Researcher: The target is a helix-turn-helix transcriptional regulator from Hyphomicrobiales: MGKFKTSRGPEKIANLSLRERECLLWVARGKSSWGIGVILGISENTVNFHIKNVMRKLEVTSRTVAAMKAVEFGIIEL

The starting binder is an antibody Fv: VH: QVQLVQSGAEVKKPGSSVKVSCKASGGTFRDRIISWVRQAPGQGLEWMGGINIEYGSTNYAQKFQGRVTITADESTSTAYMELSSLRSEDTAVYYCARIIPIEEGDFSRYIPAFDIWGQGTTVTVSS VL: QSALTQPASVSASPGQSITISCTGTSSDKESYNFLSWYQQHPGKAPKLLIFDVSKRPSGVSHRFSGSKSGNTASLTISGLQAEDEADYYCSSVDKSRNIVFGTGTKVTVL

Predicted structure:
Amino acid sequence: MGKFKTSRGPEKIANLSLRERECLLWVARGKSSWGIGVILGISENTVNFHIKNVMRKLEVTSRTVAAMKAVEFGIIEL
Amino acid sequence: QVQLVQSGAEVKKPGSSVKVSCKASGGTFRDRIISWVRQAPGQGLEWMGGINIEYGSTNYAQKFQGRVTITADESTSTAYMELSSLRSEDTAVYYCARIIPIEEGDFSRYIPAFDIWGQGTTVTVSS
Amino acid sequence: QSALTQPASVSASPGQSITISCTGTSSDKESYNFLSWYQQHPGKAPKLLIFDVSKRPSGVSHRFSGSKSGNTASLTISGLQAEDEADYYCSSVDKSRNIVFGTGTKVTVL
């Protein structure tokens, strides 16, 4: 028994993990992946992994666009 | 109030190892980044490495890579720094210190600065 | 490893203001956003004075202020007092996320 979520809006974006939302917040605040790693206490590679997953989930090709969408839909707050 | 209390002074011979403890009291040890910083007589502060207790990951200064091991024991709220192959130039005061943790709603983060320091442990390496 | 360069010593009379510089060799401007300052009296552990370039922890005198311009951060001590005689260190983060301390500055109150 499988149900497909046919969301076309902000609710689909709300499926970001806590770590993904944390990384995206700091992208929106203008930090590099290195800077995010310092702030969160994780490696730059781990930050890039989370941002890549966010971009895949949001179906965007830019981390800047991903962050703007997340702010627009209230998933993160500046 | 959180305090970091370190083990007592050590006198060691060249080629041996020393293990210094750093016990957190008055708070929780989980979700913390603890660093070790040393200071040779008349010299400045030198960062050796640190441990992110939440992730169980360590980071070491290149100078100490291969000689330093940093661990933590959550059951006793204690971090440890072990320095092997001691030489006379390892004579120093060794401090543990906490990276500032910040909680913001559901999110947590760190400020890469040390707000709480242990009292220091003098290690003397002599023959 | 990267070093943060400070003057070896600075001196002034009580009531005067002094500024201690902290200059890195890296052109990475983002690392300078994480700069902190510590005071250390003889025989004691360092005490945090400033974090994130210019922010003071609770309990630190407003006489201590921090700033940056380009690759140089500055600690200013206004209204110099006898108890300000100590060693001062800046600190930041390098490309490998390692903590780096400055070379240290001895402040002497005349």

Where do they meet?

Modeller: On a mostly helical surface. I mark heavy-chain residues H: and light-chain residues L:, leave target residues unprefixed, and number sequentially along each chain. CDR-H3 lies against Leu18 through Trp26 and Val38 through Gly41, CDR-H2 reaches Arg19, Gly41 and Ile42, and the light chain gathers around Trp34 and Val38. All structures here are computed, and every outcome comes from comparing predicted interfaces, with nothing measured. Each trial alters the best design so far, the parent.

Researcher: What does the swap L:R97Y do?

Modeller: L:Arg97, in CDR-L3, rests against Gly37, Val38 and Ile42 and hydrogen-bonds to the Ile42 backbone. With tyrosine, predicted affinity is much lower. No reliable binding arrangement emerges, perhaps because a rigid ring cannot reproduce arginine's flexible reach to that backbone.

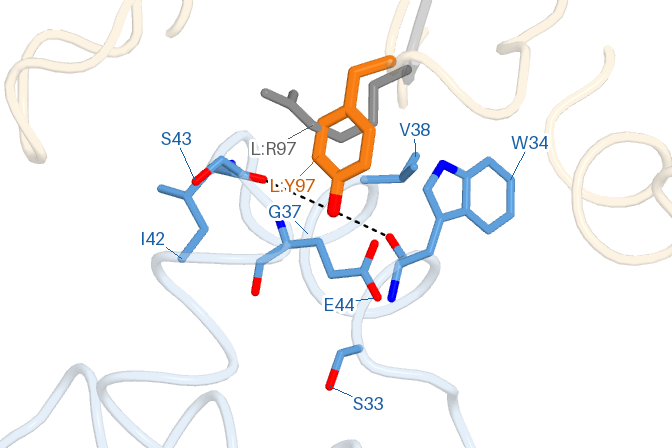
L:R97Y near Gly37, Val38 and Ile42, with the old side chain gray, the new one orange and target residues blue. Throughout, dashed lines are the polar contacts of just the one model drawn; a bond that most other predictions lack is treated as absent in the text.

Researcher: And H:F107E?

Modeller: H:Phe107, in CDR-H3, nestles among Leu18, Arg21, Glu22 and Leu25. The variant is far less likely to bind, by the model, and its placement is uncertain. A carboxylate probably suits neither the two leucines nor the negative charge of Glu22.

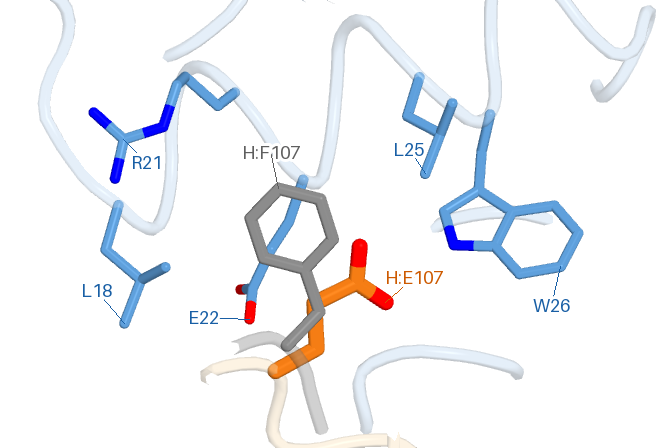
H:F107E with Leu18, Arg21, Glu22 and Leu25.

Researcher: What about its neighbour, with H:D106E?

Modeller: H:Asp106 only grazes Leu18. Predicted affinity is higher with glutamate, so this becomes the parent. H:Glu106 lies against Leu18 and forms a salt bridge with Arg21. The extra methylene appears to carry the same charge far enough to reach a partner.

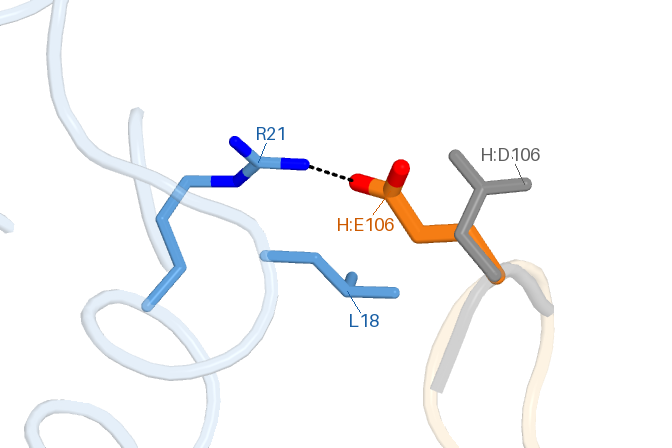
H:D106E beside Leu18 and Arg21.

Researcher: How does H:E104V/L:E30P fare?

Modeller: H:Glu104, in CDR-H3, brushes Arg29, while L:Glu30, in CDR-L1, hydrogen-bonds to Ser32 and leans on Trp34. The pair gives much lower predicted affinity, with no dependable pose. Proline cannot make that side-chain hydrogen bond and may distort the loop, but either swap could be responsible.

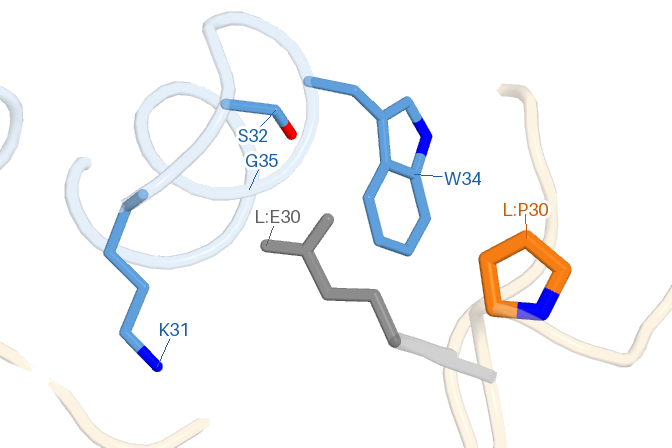
L:E30P near Ser32 and Trp34.

Researcher: And L:E30S/L:F34L?

Modeller: Alongside L:Glu30 and its contacts with Ser32 and Trp34, L:Phe34 of the same loop covers Trp34, Val38 and Ile39. By the model, binding is far less likely, and the complex has no settled arrangement. Two smaller side chains may leave this patch poorly covered.

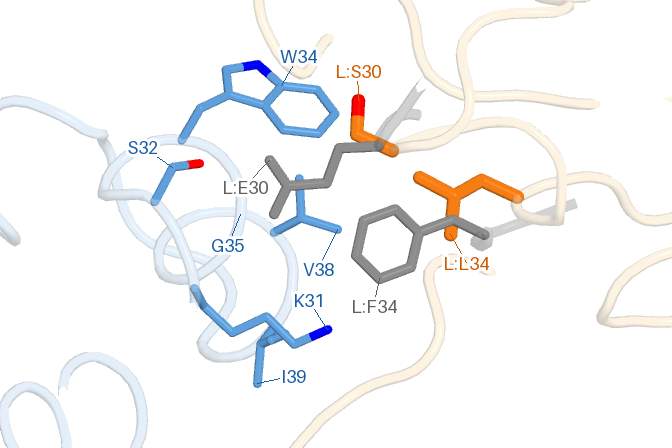
L:E30S/L:F34L with Ser32, Trp34, Val38 and Ile39.

Researcher: What happens with H:E104I alone?

Modeller: H:Glu104 has just its marginal contact with Arg29. Predicted affinity is much lower, and the binder cannot be placed reliably. So faint a contact does not explain the drop, though attraction between opposite charges could matter at a distance.

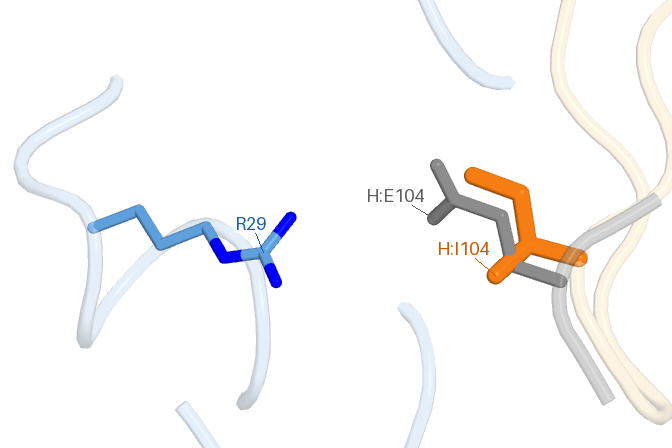
H:E104I beside Arg29.

Researcher: What does H:F107H give?

Modeller: It replaces the phenyl ring lying on Leu18, Arg21, Glu22 and Leu25. The model makes this variant far less likely to bind and finds no convincing pose. Histidine is aromatic but smaller and more polar, which suggests that this patch needs nonpolar bulk as well as a flat shape.

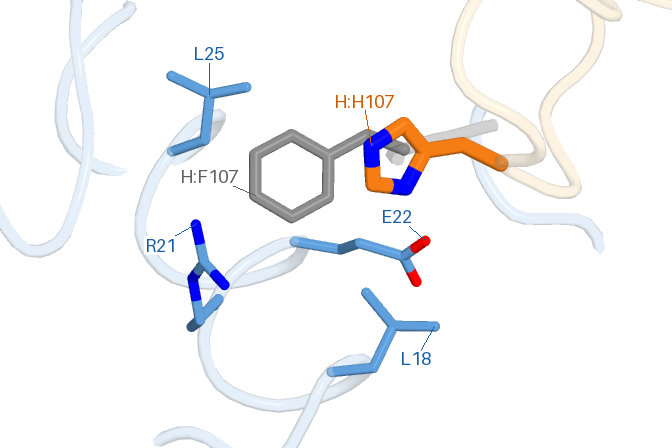
H:F107H among Leu18, Arg21, Glu22 and Leu25.

Researcher: And H:E54I/L:F34R?

Modeller: H:Glu54, in CDR-H2, forms a salt bridge with Arg19, and L:Phe34 meets Trp34, Val38 and Ile39. Predicted affinity comes out far lower, without a trustworthy pose. Removing a charge pair and putting a charge against a hydrophobic patch are both plausible costs.

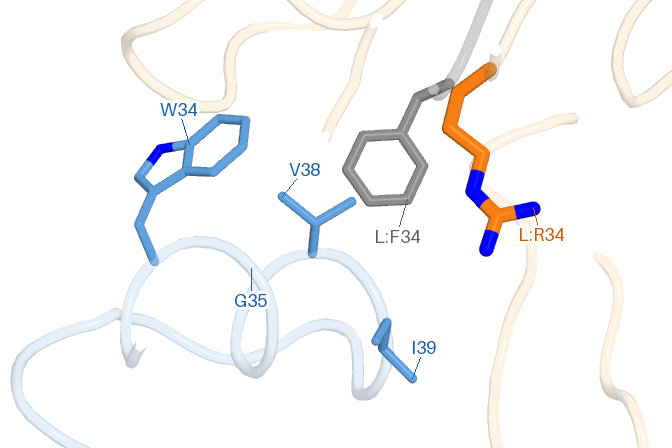
L:F34R facing Trp34, Val38 and Ile39.

Researcher: How about H:Y55W/H:Y110L?

Modeller: H:Tyr55, in CDR-H2, touches Arg19 and Ile42 and hydrogen-bonds to the former. H:Tyr110, in CDR-H3, sits against Leu40, its backbone hydrogen-bonded to that of Ile39. Binding is much less likely, by the model, and no clear pose results. Tryptophan might crowd its site, or leucine might support the loop poorly; the trial cannot separate them.

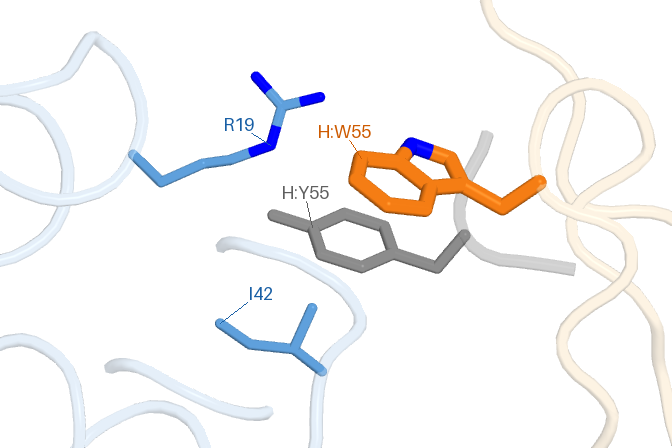
H:Y55W near Arg19 and Ile42, with the variant overlaid on the parent's pose.

Researcher: What comes of H:R109Y/L:K95R?

Modeller: H:Arg109, in CDR-H3, lies on Trp26 and Ile39, and the backbone of L:Lys95, in CDR-L3, hydrogen-bonds to Trp34. Together the swaps give higher predicted affinity, and both enter the parent. H:Tyr109 keeps the same partners, while L:Arg95 retains the bond and adds packing against Trp34, although H:Ser108 loses its backbone hydrogen bond to Glu22. A ring may suit the nonpolar Trp26 and Ile39, and arginine offers Trp34 a broad surface, but neither swap earns the credit alone.

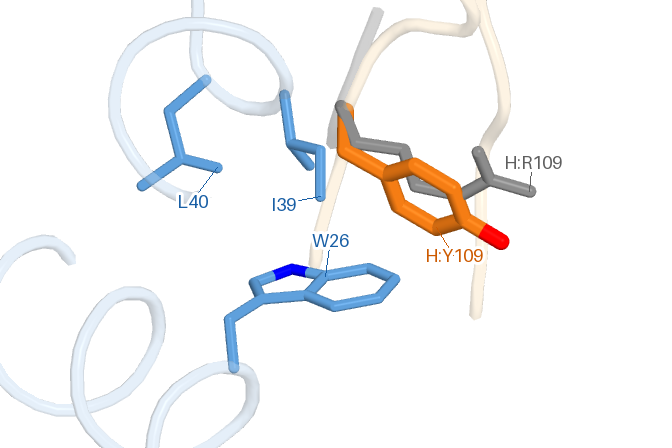
H:R109Y with Trp26, Ile39 and Leu40.

Researcher: And H:F107Q on this parent?

Modeller: H:Phe107 still contacts Leu18, Arg21, Glu22 and Leu25. Predicted affinity is lower. Glutamine keeps only Leu25, H:Glu106 loses both Leu18 and Arg21, and a salt bridge that this parent has between H:Glu104 and Arg29 disappears. The phenyl ring seems to hold the surrounding loop in place.

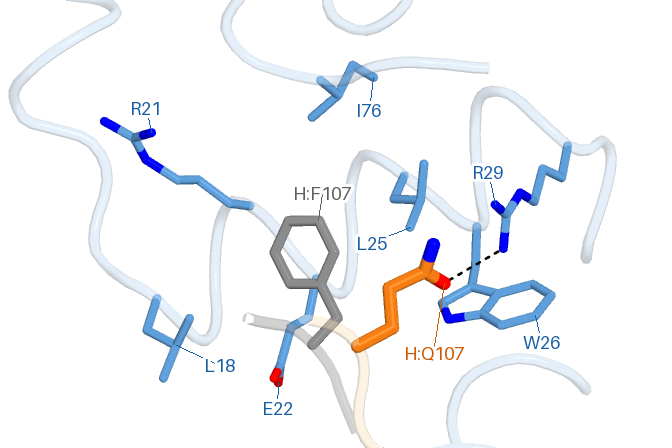
H:F107Q with Leu18, Arg21, Leu25 and Arg29.

Researcher: What does L:R95F/L:R97L do?

Modeller: L:Arg95 has its packing and backbone bond with Trp34, and L:Arg97 spans Gly37, Val38 and Ile42, bonding to the Ile42 backbone. The result is far less likely to bind, by the model. L:Phe95 still touches Trp34 and L:Leu97 meets Trp34 and Val38, but both hydrogen bonds are gone. Hydrophobic contact apparently cannot replace them.

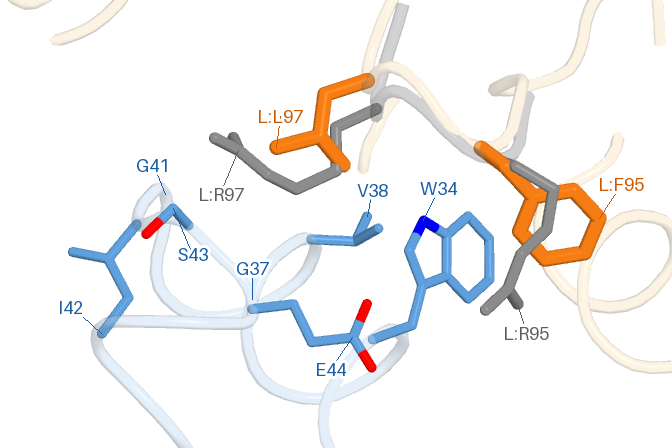
L:R95F/L:R97L around Trp34, Val38 and Ile42.

Researcher: And H:I33K/L:E30D?

Modeller: H:Ile33, in CDR-H1, skims Gly41, while L:Glu30 engages Ser32 and Trp34. This pair has lower predicted affinity. Both new residues keep those contacts, but H:Tyr110 slips off Leu40, and L:Arg97 loses its packing against Ile42 while gaining a hydrogen bond to the Gly37 backbone. The added charge or the shorter acid may shift how the binder sits.

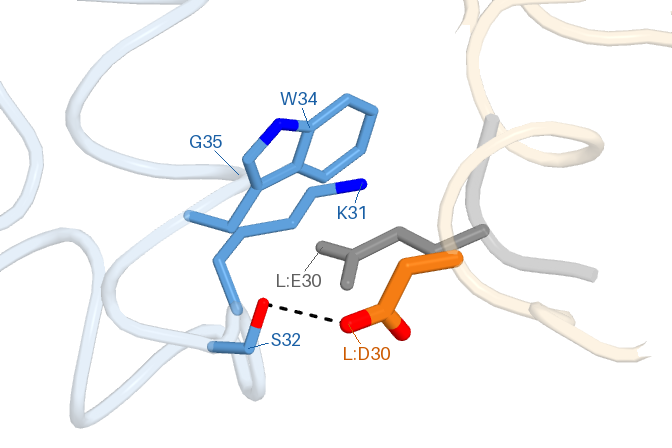
L:E30D beside Ser32 and Trp34.

Researcher: How does H:E106W/H:Y109V turn out?

Modeller: H:Glu106 contacts Leu18 and pairs with Arg21, and H:Tyr109 covers Trp26 and Ile39. Predicted affinity is much lower, and the pose is unresolved. Tryptophan cannot form the salt bridge, and valine is probably too short to span both partners, so either could contribute.

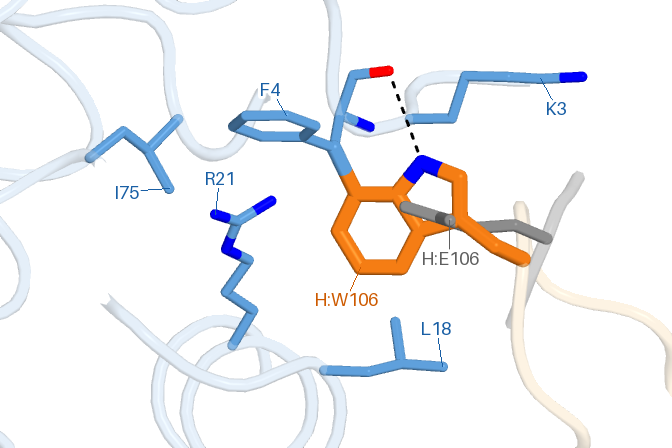
H:E106W near Leu18, Arg21 and Ile75.

Researcher: What about H:E104I on the current parent?

Modeller: Here H:Glu104 has a full salt bridge with Arg29. The variant is less likely to bind, by the model, and isoleucine makes only glancing contact with Arg29. Isoleucine loses on two parents, consistent with a preference for negative charge at this position.

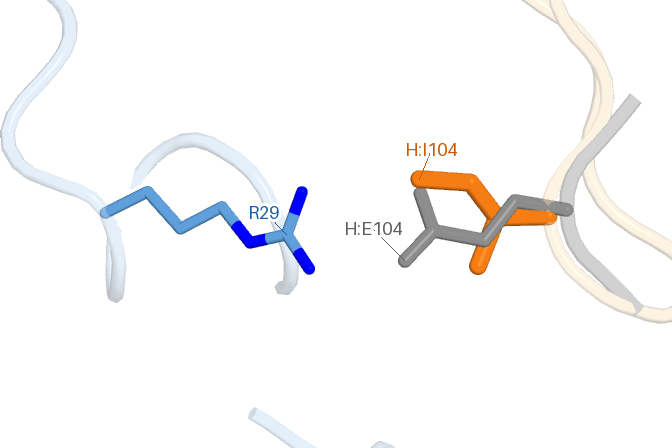
H:E104I next to Arg29.

Researcher: And L:D28S?

Modeller: L:Asp28, in CDR-L1, has no persistent contact with the target. Predicted affinity is essentially unchanged, and the parent stays. Serine makes no lasting contact either, which probably explains the tolerance. L:Arg95 loses its packing against Trp34 at little apparent cost.

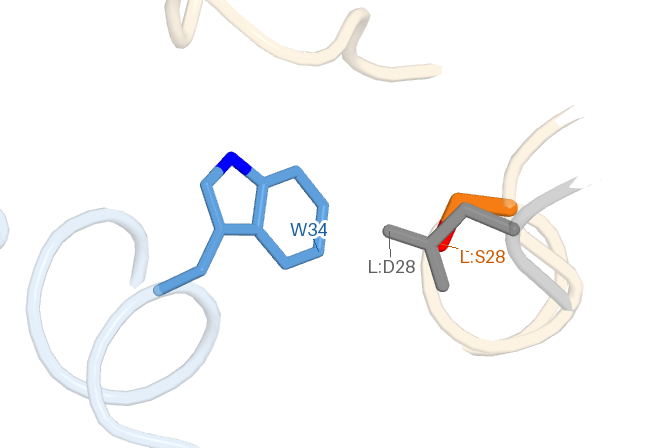
L:D28S shown with Trp34.

Researcher: What does H:Y55I/H:S108R give?

Modeller: H:Tyr55 hydrogen-bonds to Arg19 and rests against it and Ile42, whereas H:Ser108, in CDR-H3, hardly reaches Glu22 and Leu40. By the model, this design is more likely to bind, and it becomes the parent. H:Ile55 only brushes Arg19, Gly41 and Ile42, but H:Arg108 restores the backbone hydrogen bond to Glu22. That gain may outweigh the lost tyrosine contacts, though the two effects are not isolated.

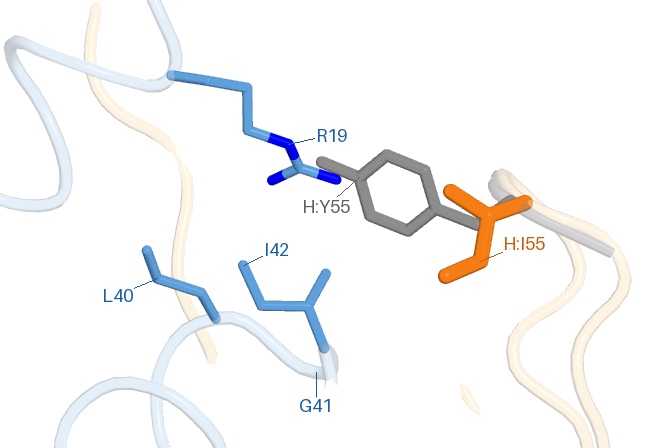
H:Y55I near Arg19, Gly41 and Ile42.

Researcher: And H:R108V?

Modeller: H:Arg108 holds Glu22 through its backbone. With valine, predicted affinity is lower. The bond vanishes, leaving faint contact with Glu22 and Leu40. Because serine also makes this bond in the starting design, the side chain probably acts indirectly, through the shape of the loop.

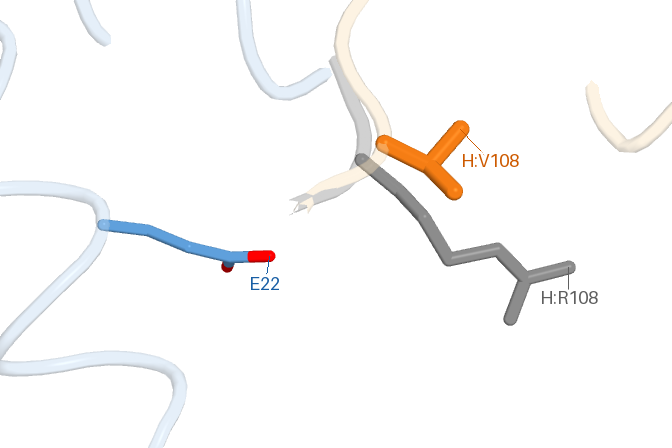
H:R108V beside Glu22.

Researcher: Which design comes out best overall?

Modeller: The one carrying H:Y55I/H:D106E/H:S108R/H:R109Y/L:K95R: VH: QVQLVQSGAEVKKPGSSVKVSCKASGGTFRDRIISWVRQAPGQGLEWMGGINIEIGSTNYAQKFQGRVTITADESTSTAYMELSSLRSEDTAVYYCARIIPIEEGEFRYYIPAFDIWGQGTTVTVSS VL: QSALTQPASVSASPGQSITISCTGTSSDKESYNFLSWYQQHPGKAPKLLIFDVSKRPSGVSHRFSGSKSGNTASLTISGLQAEDEADYYCSSVDRSRNIVFGTGTKVTVL

Its predicted affinity is much higher than the starting design's, with moderate confidence in the modelled interface.

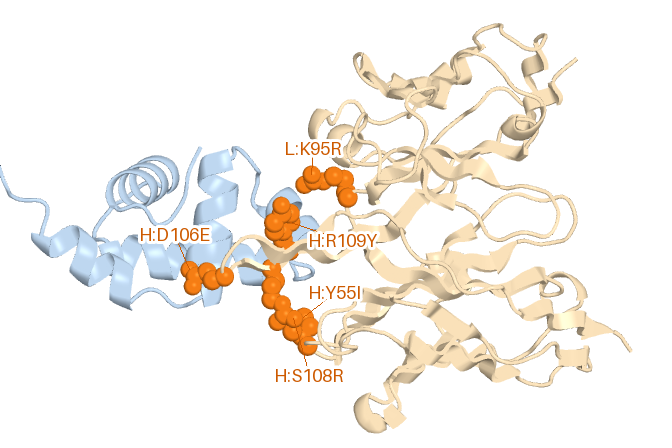
The whole final complex, with the target pale blue, the binder pale orange and side chains that differ from the start as orange spheres.

Researcher: So what does this target want from a binder?

Modeller: The predictions favor a CDR-H3 with a nonpolar ring at H:107 against Leu18 and Leu25, supported by glutamates at H:104 and H:106 that reach Arg29 and Arg21. They also favor a residue at H:108, here arginine, that lets the backbone bond to Glu22. Tyrosines at H:109 and H:110 cover Trp26, Ile39 and Leu40, though the evidence for them comes from paired swaps.

On the light chain, the favored design has L:Arg97 reaching the Ile42 backbone. Again judging from pairs, it keeps aromatic L:Phe34 over Trp34, Val38 and Ile39, L:Glu30 bonded to Ser32, and L:Arg95 bonded to Trp34. There appears to be room for change at L:28 and H:55, and the best design does without firm contact with Arg19.

The predictions argue against polar residues at H:107, hydrophobic replacements for the interface glutamates, valine at H:108, and trading the hydrogen bonds of CDR-L3 for nonpolar contact.